Q: The target is an RNA-binding protein from Bacteroidota, possibly just one domain of it.

Target sequence: MYKKKDDRKNESLELKDVIREMLQNYHIEEKFDHTRLLASWERLMGKPIASRTSKLFVKDNVLFVRLTSAPLKSEMNLNKAKVLDIFKKEFGEKVLKDIVFQ

Starting nanobody, numbered sequentially: QVKLEESGGGLVQAGGSLRLSCAASGSLSSFSFVGWFRQAPGKEREFVADIFLSVSEIYYADSVKGRFTIYRDNYKNTVYLQMNSLKPEDTAVYYCNAYSFALGRSYWGQGTQVTVSS

A model of the two together, with the target as the first chain:
């Protein structure tokens, strides 16, 4: 019994190709949104906070912020919800799930 | 409603000193940070120094460490920038900046010119 090899191969290759394109497009869009977010840090948080920021990156939709000031780190942790809201208003509700001040 | 007024700029020879003043029309205690930025011709405005007012923590740009000193006088609602060992590359308009984290906004003075001649 001859199976229609082209149909089955086409469905498998087409599905695999669609899934790969979706993953690449999602990854590219997510990386672009995070790049825009990181570039906006000084504008949204202000120059005094930016000048005390030594490292800033996004991993798994969590923004990691290393601050050179222990008292500022304490204040930012107390106001984490406000900081998250600032970024959610600018970039959408799903851009970040948390911020970690270290 | 808050106004910041800078003063103390001028022309000085290299190696000289100037003291800049930033007087606030309201209480300094209403801000989180107060400090100084500068802008040289053809360059972007850059950070110089500031004070995290609640704990008096001070931060300097690397280019001015050891030469500039920032301090405040709460009775006069004024922040000072003592600039020593001035260099021609310190020539810029110097701006006072006050930042309120609670309001999420900055307040800027109009700037004072500092010119360091060789």

A: All structures and binding effects here are predicted by computation, not measured.

Q: The first step is F33A/E57T. The binder's Phe33, in CDR1, rests against target Pro48 and Arg52, while its Glu57, in CDR2, forms a salt bridge with Arg52 and hydrogen-bonds to Ser69. Is the pair predicted to enhance affinity, reduce it or be neutral?

A: Strongly affinity-reducing, with no reliable binding pose predicted. An aromatic surface and a charge partner for Arg52 disappear together, so either loss could be responsible. The starting design remains the template for further edits.

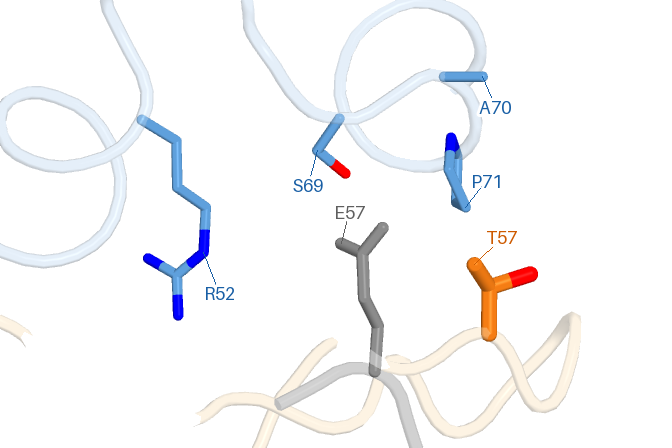
E57T near target Arg52, Ser69 and Pro71, with the old side chain gray, the new one orange and target residues blue. Throughout, dashed lines are the polar contacts of just the one model drawn; the description keeps to bonds found in a majority of the models.

Q: Phe101 in CDR3 touches target Ile49, Met76, Asn79 and Val83, and its backbone hydrogen-bonds to Lys82. Does F101L improve predicted binding?

A: No, it's roughly neutral and is not kept. Leucine meets target Ile49, Glu75 and Met76, suggesting that this largely hydrophobic patch does not require a ring.

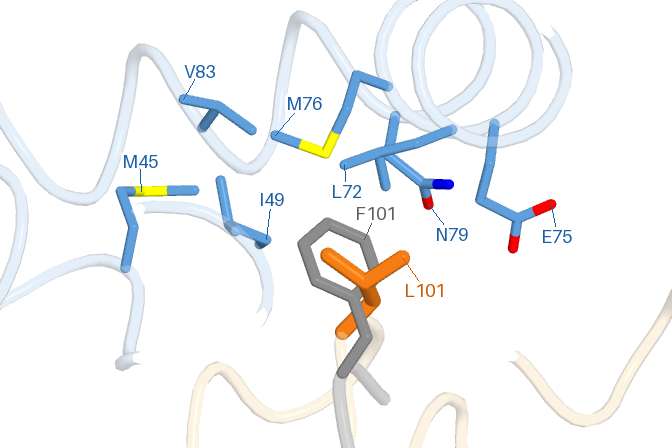
F101L among target Ile49, Glu75, Met76 and Asn79.

Q: Gly104 in CDR3 makes no lasting contact with the target. Might G104I be expected to bind more poorly?

A: No; it should bind better, and it becomes the template. Isoleucine reaches target Met45 and Ile86, and binder Phe101 gains contact with Glu75. Covering hydrophobic surface that glycine cannot reach probably explains the gain.

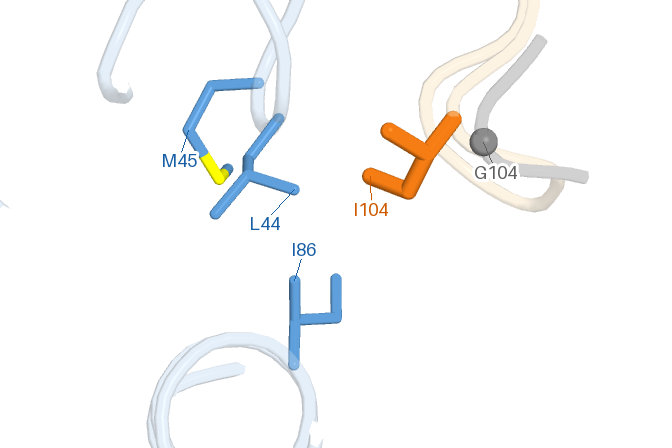
G104I with target Leu44, Met45 and Ile86.

Q: Ala102 in CDR3 hydrogen-bonds through its backbone to target Lys82. How would you categorise A102S?

A: Affinity-neutral in the prediction, so alanine stays. Serine makes the same bond, which needs no particular side chain.

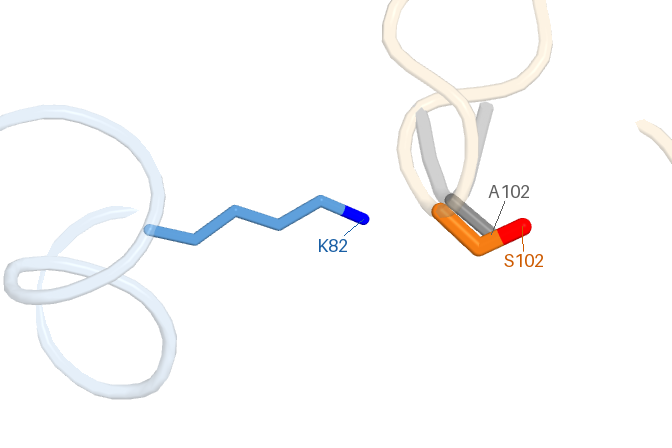
A102S beside target Lys82.

Q: Tyr99 in CDR3 hydrogen-bonds to the backbone of target Met45 and lies against Met45, Gly46, Pro48 and Ile49. Does Y99T improve binding?

A: No, predicted binding is far worse, and the model cannot place the binder with confidence. Threonine also has a hydroxyl, but is probably too short to reach that backbone or replace the ring's broad surface. Tyrosine stays.

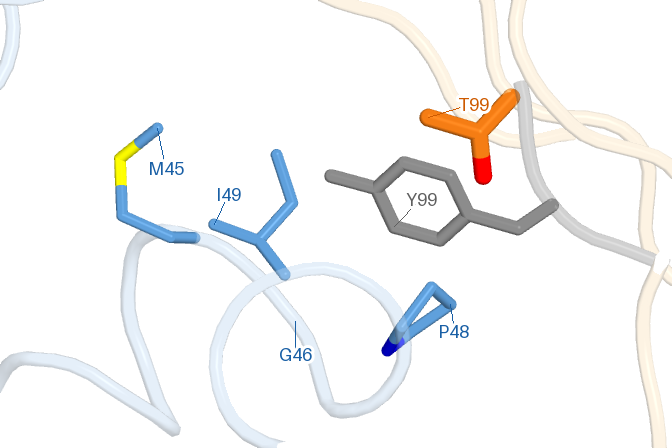
Y99T with target Met45, Gly46, Pro48 and Ile49.

Q: Might Y99R, replacing that same tyrosine on target Met45 and Pro48, be expected to bind more poorly?

A: Yes, much poorer binding is expected, again without a dependable pose, so the template is unchanged. Arginine is long and can donate hydrogen bonds, but a flexible, charged chain seems a poor substitute for a ring on this nonpolar surface.

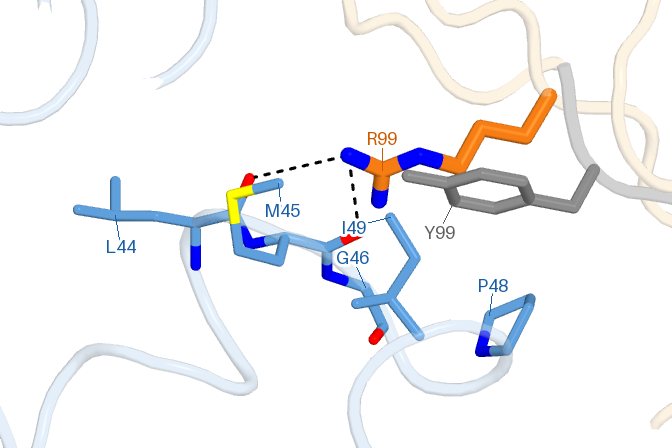
Y99R near target Met45, Pro48 and Ile49.

Q: With Ile104 in the template, binder Phe101 touches target Ile49, Glu75, Met76 and Asn79. Which category does F101L fall into now?

A: It is predicted to enhance affinity and is carried forward. Leucine contacts target Ile49, Leu72 and Glu75, while binder Phe33 gains Leu72 and Ile104 gains Lys82. The same substitution was neutral before, so the smaller side chain may help by letting the loop settle once Ile104 is present.

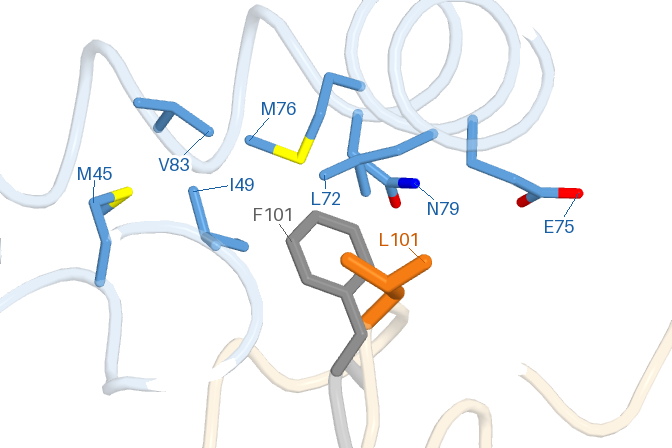
F101L with target Ile49, Leu72, Glu75 and Met76.

Q: Asp50 in CDR2 forms a salt bridge with target Arg52. Does D50K improve binding?

A: No, it makes predicted binding far worse and yields no trustworthy pose. Lysine puts a positive charge near the arginine, probably turning attraction into repulsion. Aspartate stays.

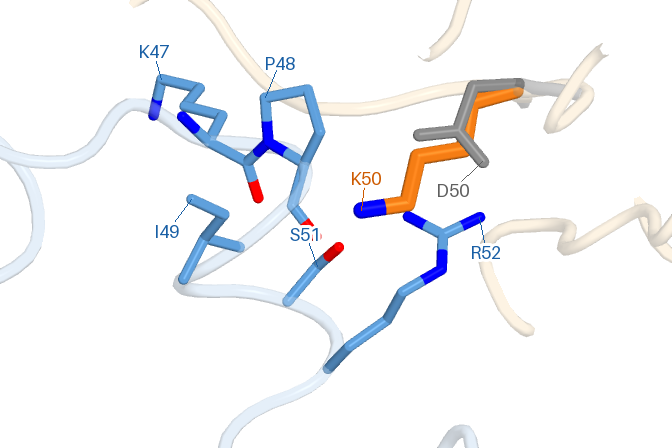
D50K, laid onto the template's pose, near target Lys47, Pro48 and Arg52.

Q: Asn97 in CDR3 only grazes target Pro48. Might N97F be expected to bind more poorly?

A: No; binding should be similar, and the substitution is not kept. Phenylalanine does settle against Pro48, but an added contact need not bring a net gain.

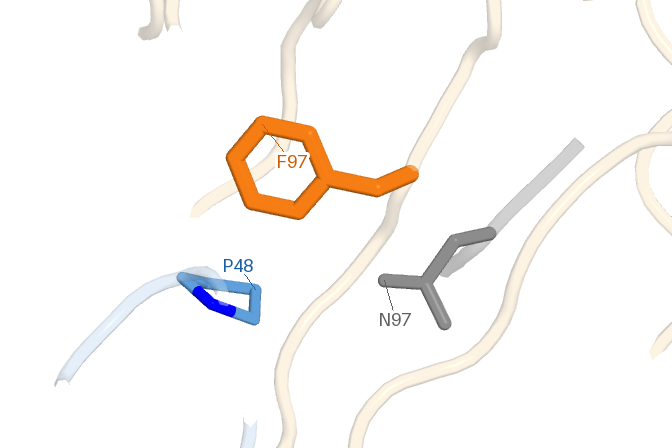
N97F beside target Pro48.

Q: Phe52 in CDR2 covers target Pro71 and Leu72. How would you categorise F52D?

A: Affinity-reducing, according to the prediction, so the template stands. Aspartate merely brushes target Ser69 and Pro71, and the hydrogen bonds from binder Glu57 to Ser69 and binder Tyr59 to Thr68 disappear. A short, charged group probably leaves this hydrophobic spot uncovered and unsettles its neighbours.

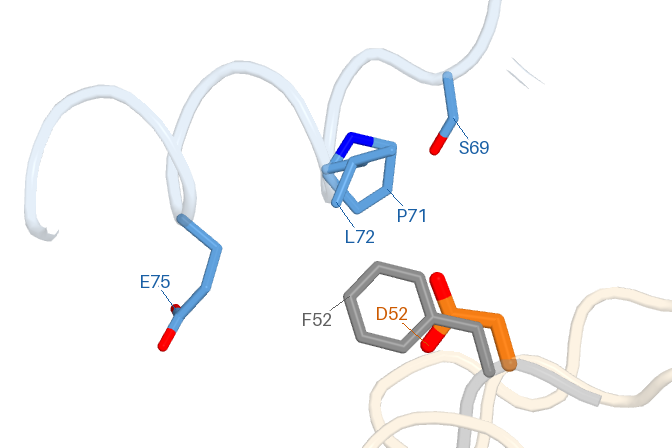
F52D near target Ser69, Pro71 and Leu72.

Q: Ser32 in CDR1 has no consistent target contact, and binder Phe52 still covers Pro71 and Leu72. Does S32N/F52L improve predicted binding?

A: Yes, and both substitutions enter the template. Leu52 keeps the contacts with Pro71 and Leu72, while Asn32 and binder Ser54 now hydrogen-bond to target Glu75. Binder Leu101 trades Leu72 for Met76. Adding polar partners for the glutamate while preserving hydrophobic cover is a plausible explanation, but neither substitution can be credited alone.

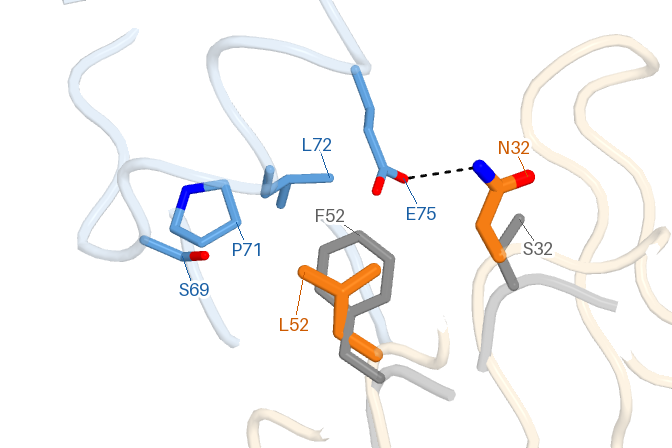
S32N/F52L with target Pro71, Leu72 and Glu75.

Q: Binder Ala102 now only skims target Asn79 and Lys82. Might A102S be expected to bind more poorly here?

A: No; similar binding is expected, and alanine stays. Serine skims the same residues, with no evident partner for its hydroxyl.

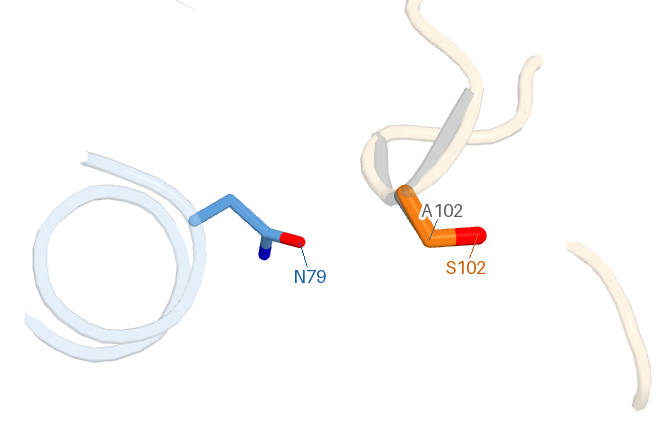
A102S beside target Asn79.

Q: Ile58 in CDR2 makes only glancing contact with target Arg52. What category fits I58T?

A: Affinity-enhancing in the prediction, and it joins the template. Threonine's contact with Arg52 is just as faint, although neighbouring binder Tyr59 regains contact with target Ser51. The effect may be indirect; the contacts at position 58 do not explain it.

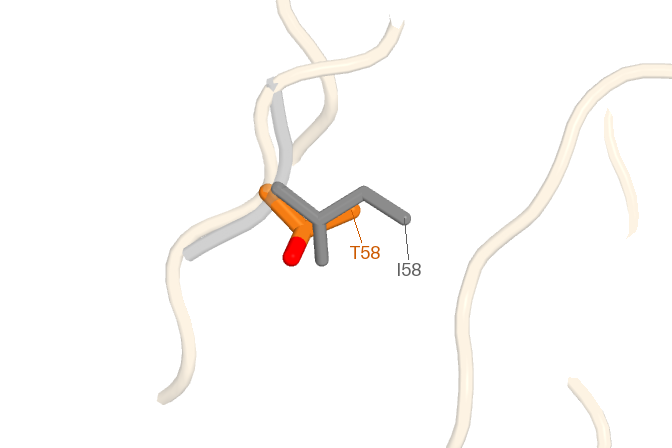
I58T, with no target residue close enough to be drawn.

Q: Leu28 in CDR1 has no persistent target contact, and binder Ala102 still skims Asn79 and Lys82. Does L28I/A102S improve predicted binding?

A: No, it's roughly neutral, and neither is kept. Ile28 finds no steady partner and Ser102 stays at the margin, consistent with two mild changes outside the core of the interface.

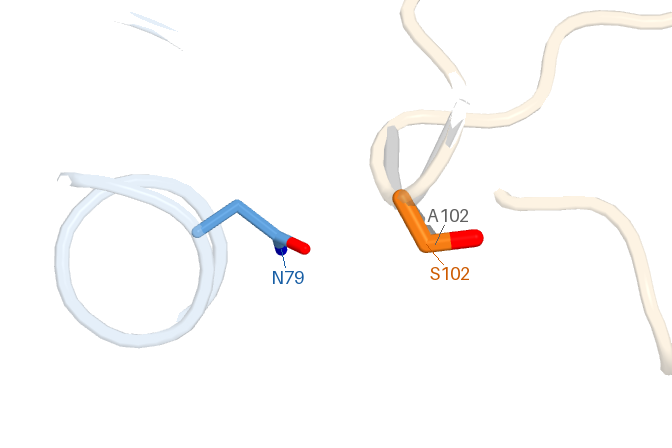
A102S beside target Asn79.

Q: In the current template, Tyr99 still hydrogen-bonds to the target's Met45 backbone and touches Met45, Pro48 and Ile49. Might Y99R be expected to bind more poorly in this setting?

A: Yes, far poorer binding is expected, so tyrosine stays. Arginine keeps the hydrogen bond and touches target Met45 and Gly46, but loses Pro48 and Ile49, while binder Ile104 loses Met45. The bond alone appears insufficient without the ring's packing, which also fits the threonine result.

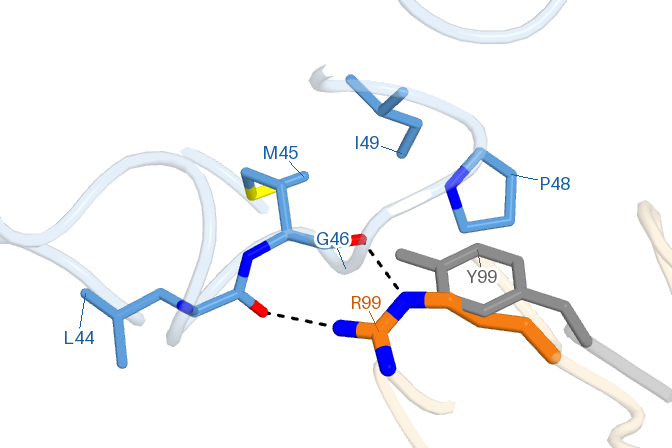
Y99R with target Met45, Gly46, Pro48 and Ile49.

Q: Ser54 in CDR2 hydrogen-bonds to target Glu75. How would you categorise S54Y?

A: It is predicted to reduce affinity and is dropped. Tyrosine makes no stable target contact, and binder Leu52 loses Leu72. The ring probably carries the hydroxyl too far out to meet Glu75 and disturbs the nearby packing.

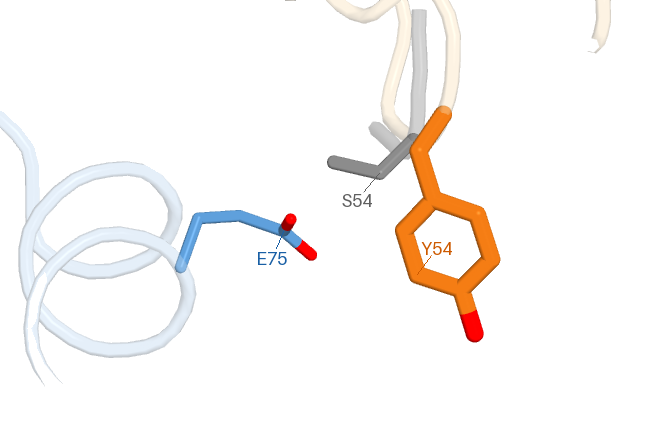
S54Y near target Glu75.

Q: Which design is best overall?

A: The template carrying S32N/F52L/I58T/F101L/G104I. It is predicted to bind far better than the starting nanobody, with a confidently modelled interface.

Final sequence: QVKLEESGGGLVQAGGSLRLSCAASGSLSSFNFVGWFRQAPGKEREFVADILLSVSETYYADSVKGRFTIYRDNYKNTVYLQMNSLKPEDTAVYYCNAYSLALIRSYWGQGTQVTVSS

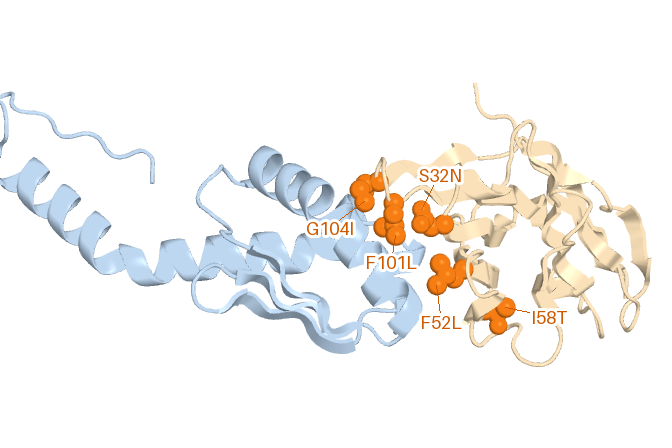
The final complex, with the target pale blue, the binder pale orange and side chains that differ from the start as orange spheres.

Q: What does this target want from a binder?

A: The predictions favor hydrophobic cover on its helices. Binder Tyr99 supplies both a ring against target Pro48 and Ile49 and a hydrogen bond to the Met45 backbone. Around it, they favor isoleucine at binder position 104 for Met45 and Ile86, leucine at 101 for Ile49 and Met76 once Ile104 is present, and phenylalanine or leucine at 52 for Pro71 and Leu72.

They also favor matching the target's charged residues. Binder Asp50 and Glu57 pair with Arg52, alongside Phe33, although positions 33 and 57 are only tested together. Small polar side chains, binder Asn32 and Ser54, suit Glu75. Threonine is preferred at binder position 58 for unclear reasons, while the substitutions tried at 28, 97 and 102 make little difference.

The predictions argue against a positive charge at binder position 50, aspartate at 52, a bulky tyrosine at 54, removing Phe33 and Glu57 together, and giving up the ring at 99.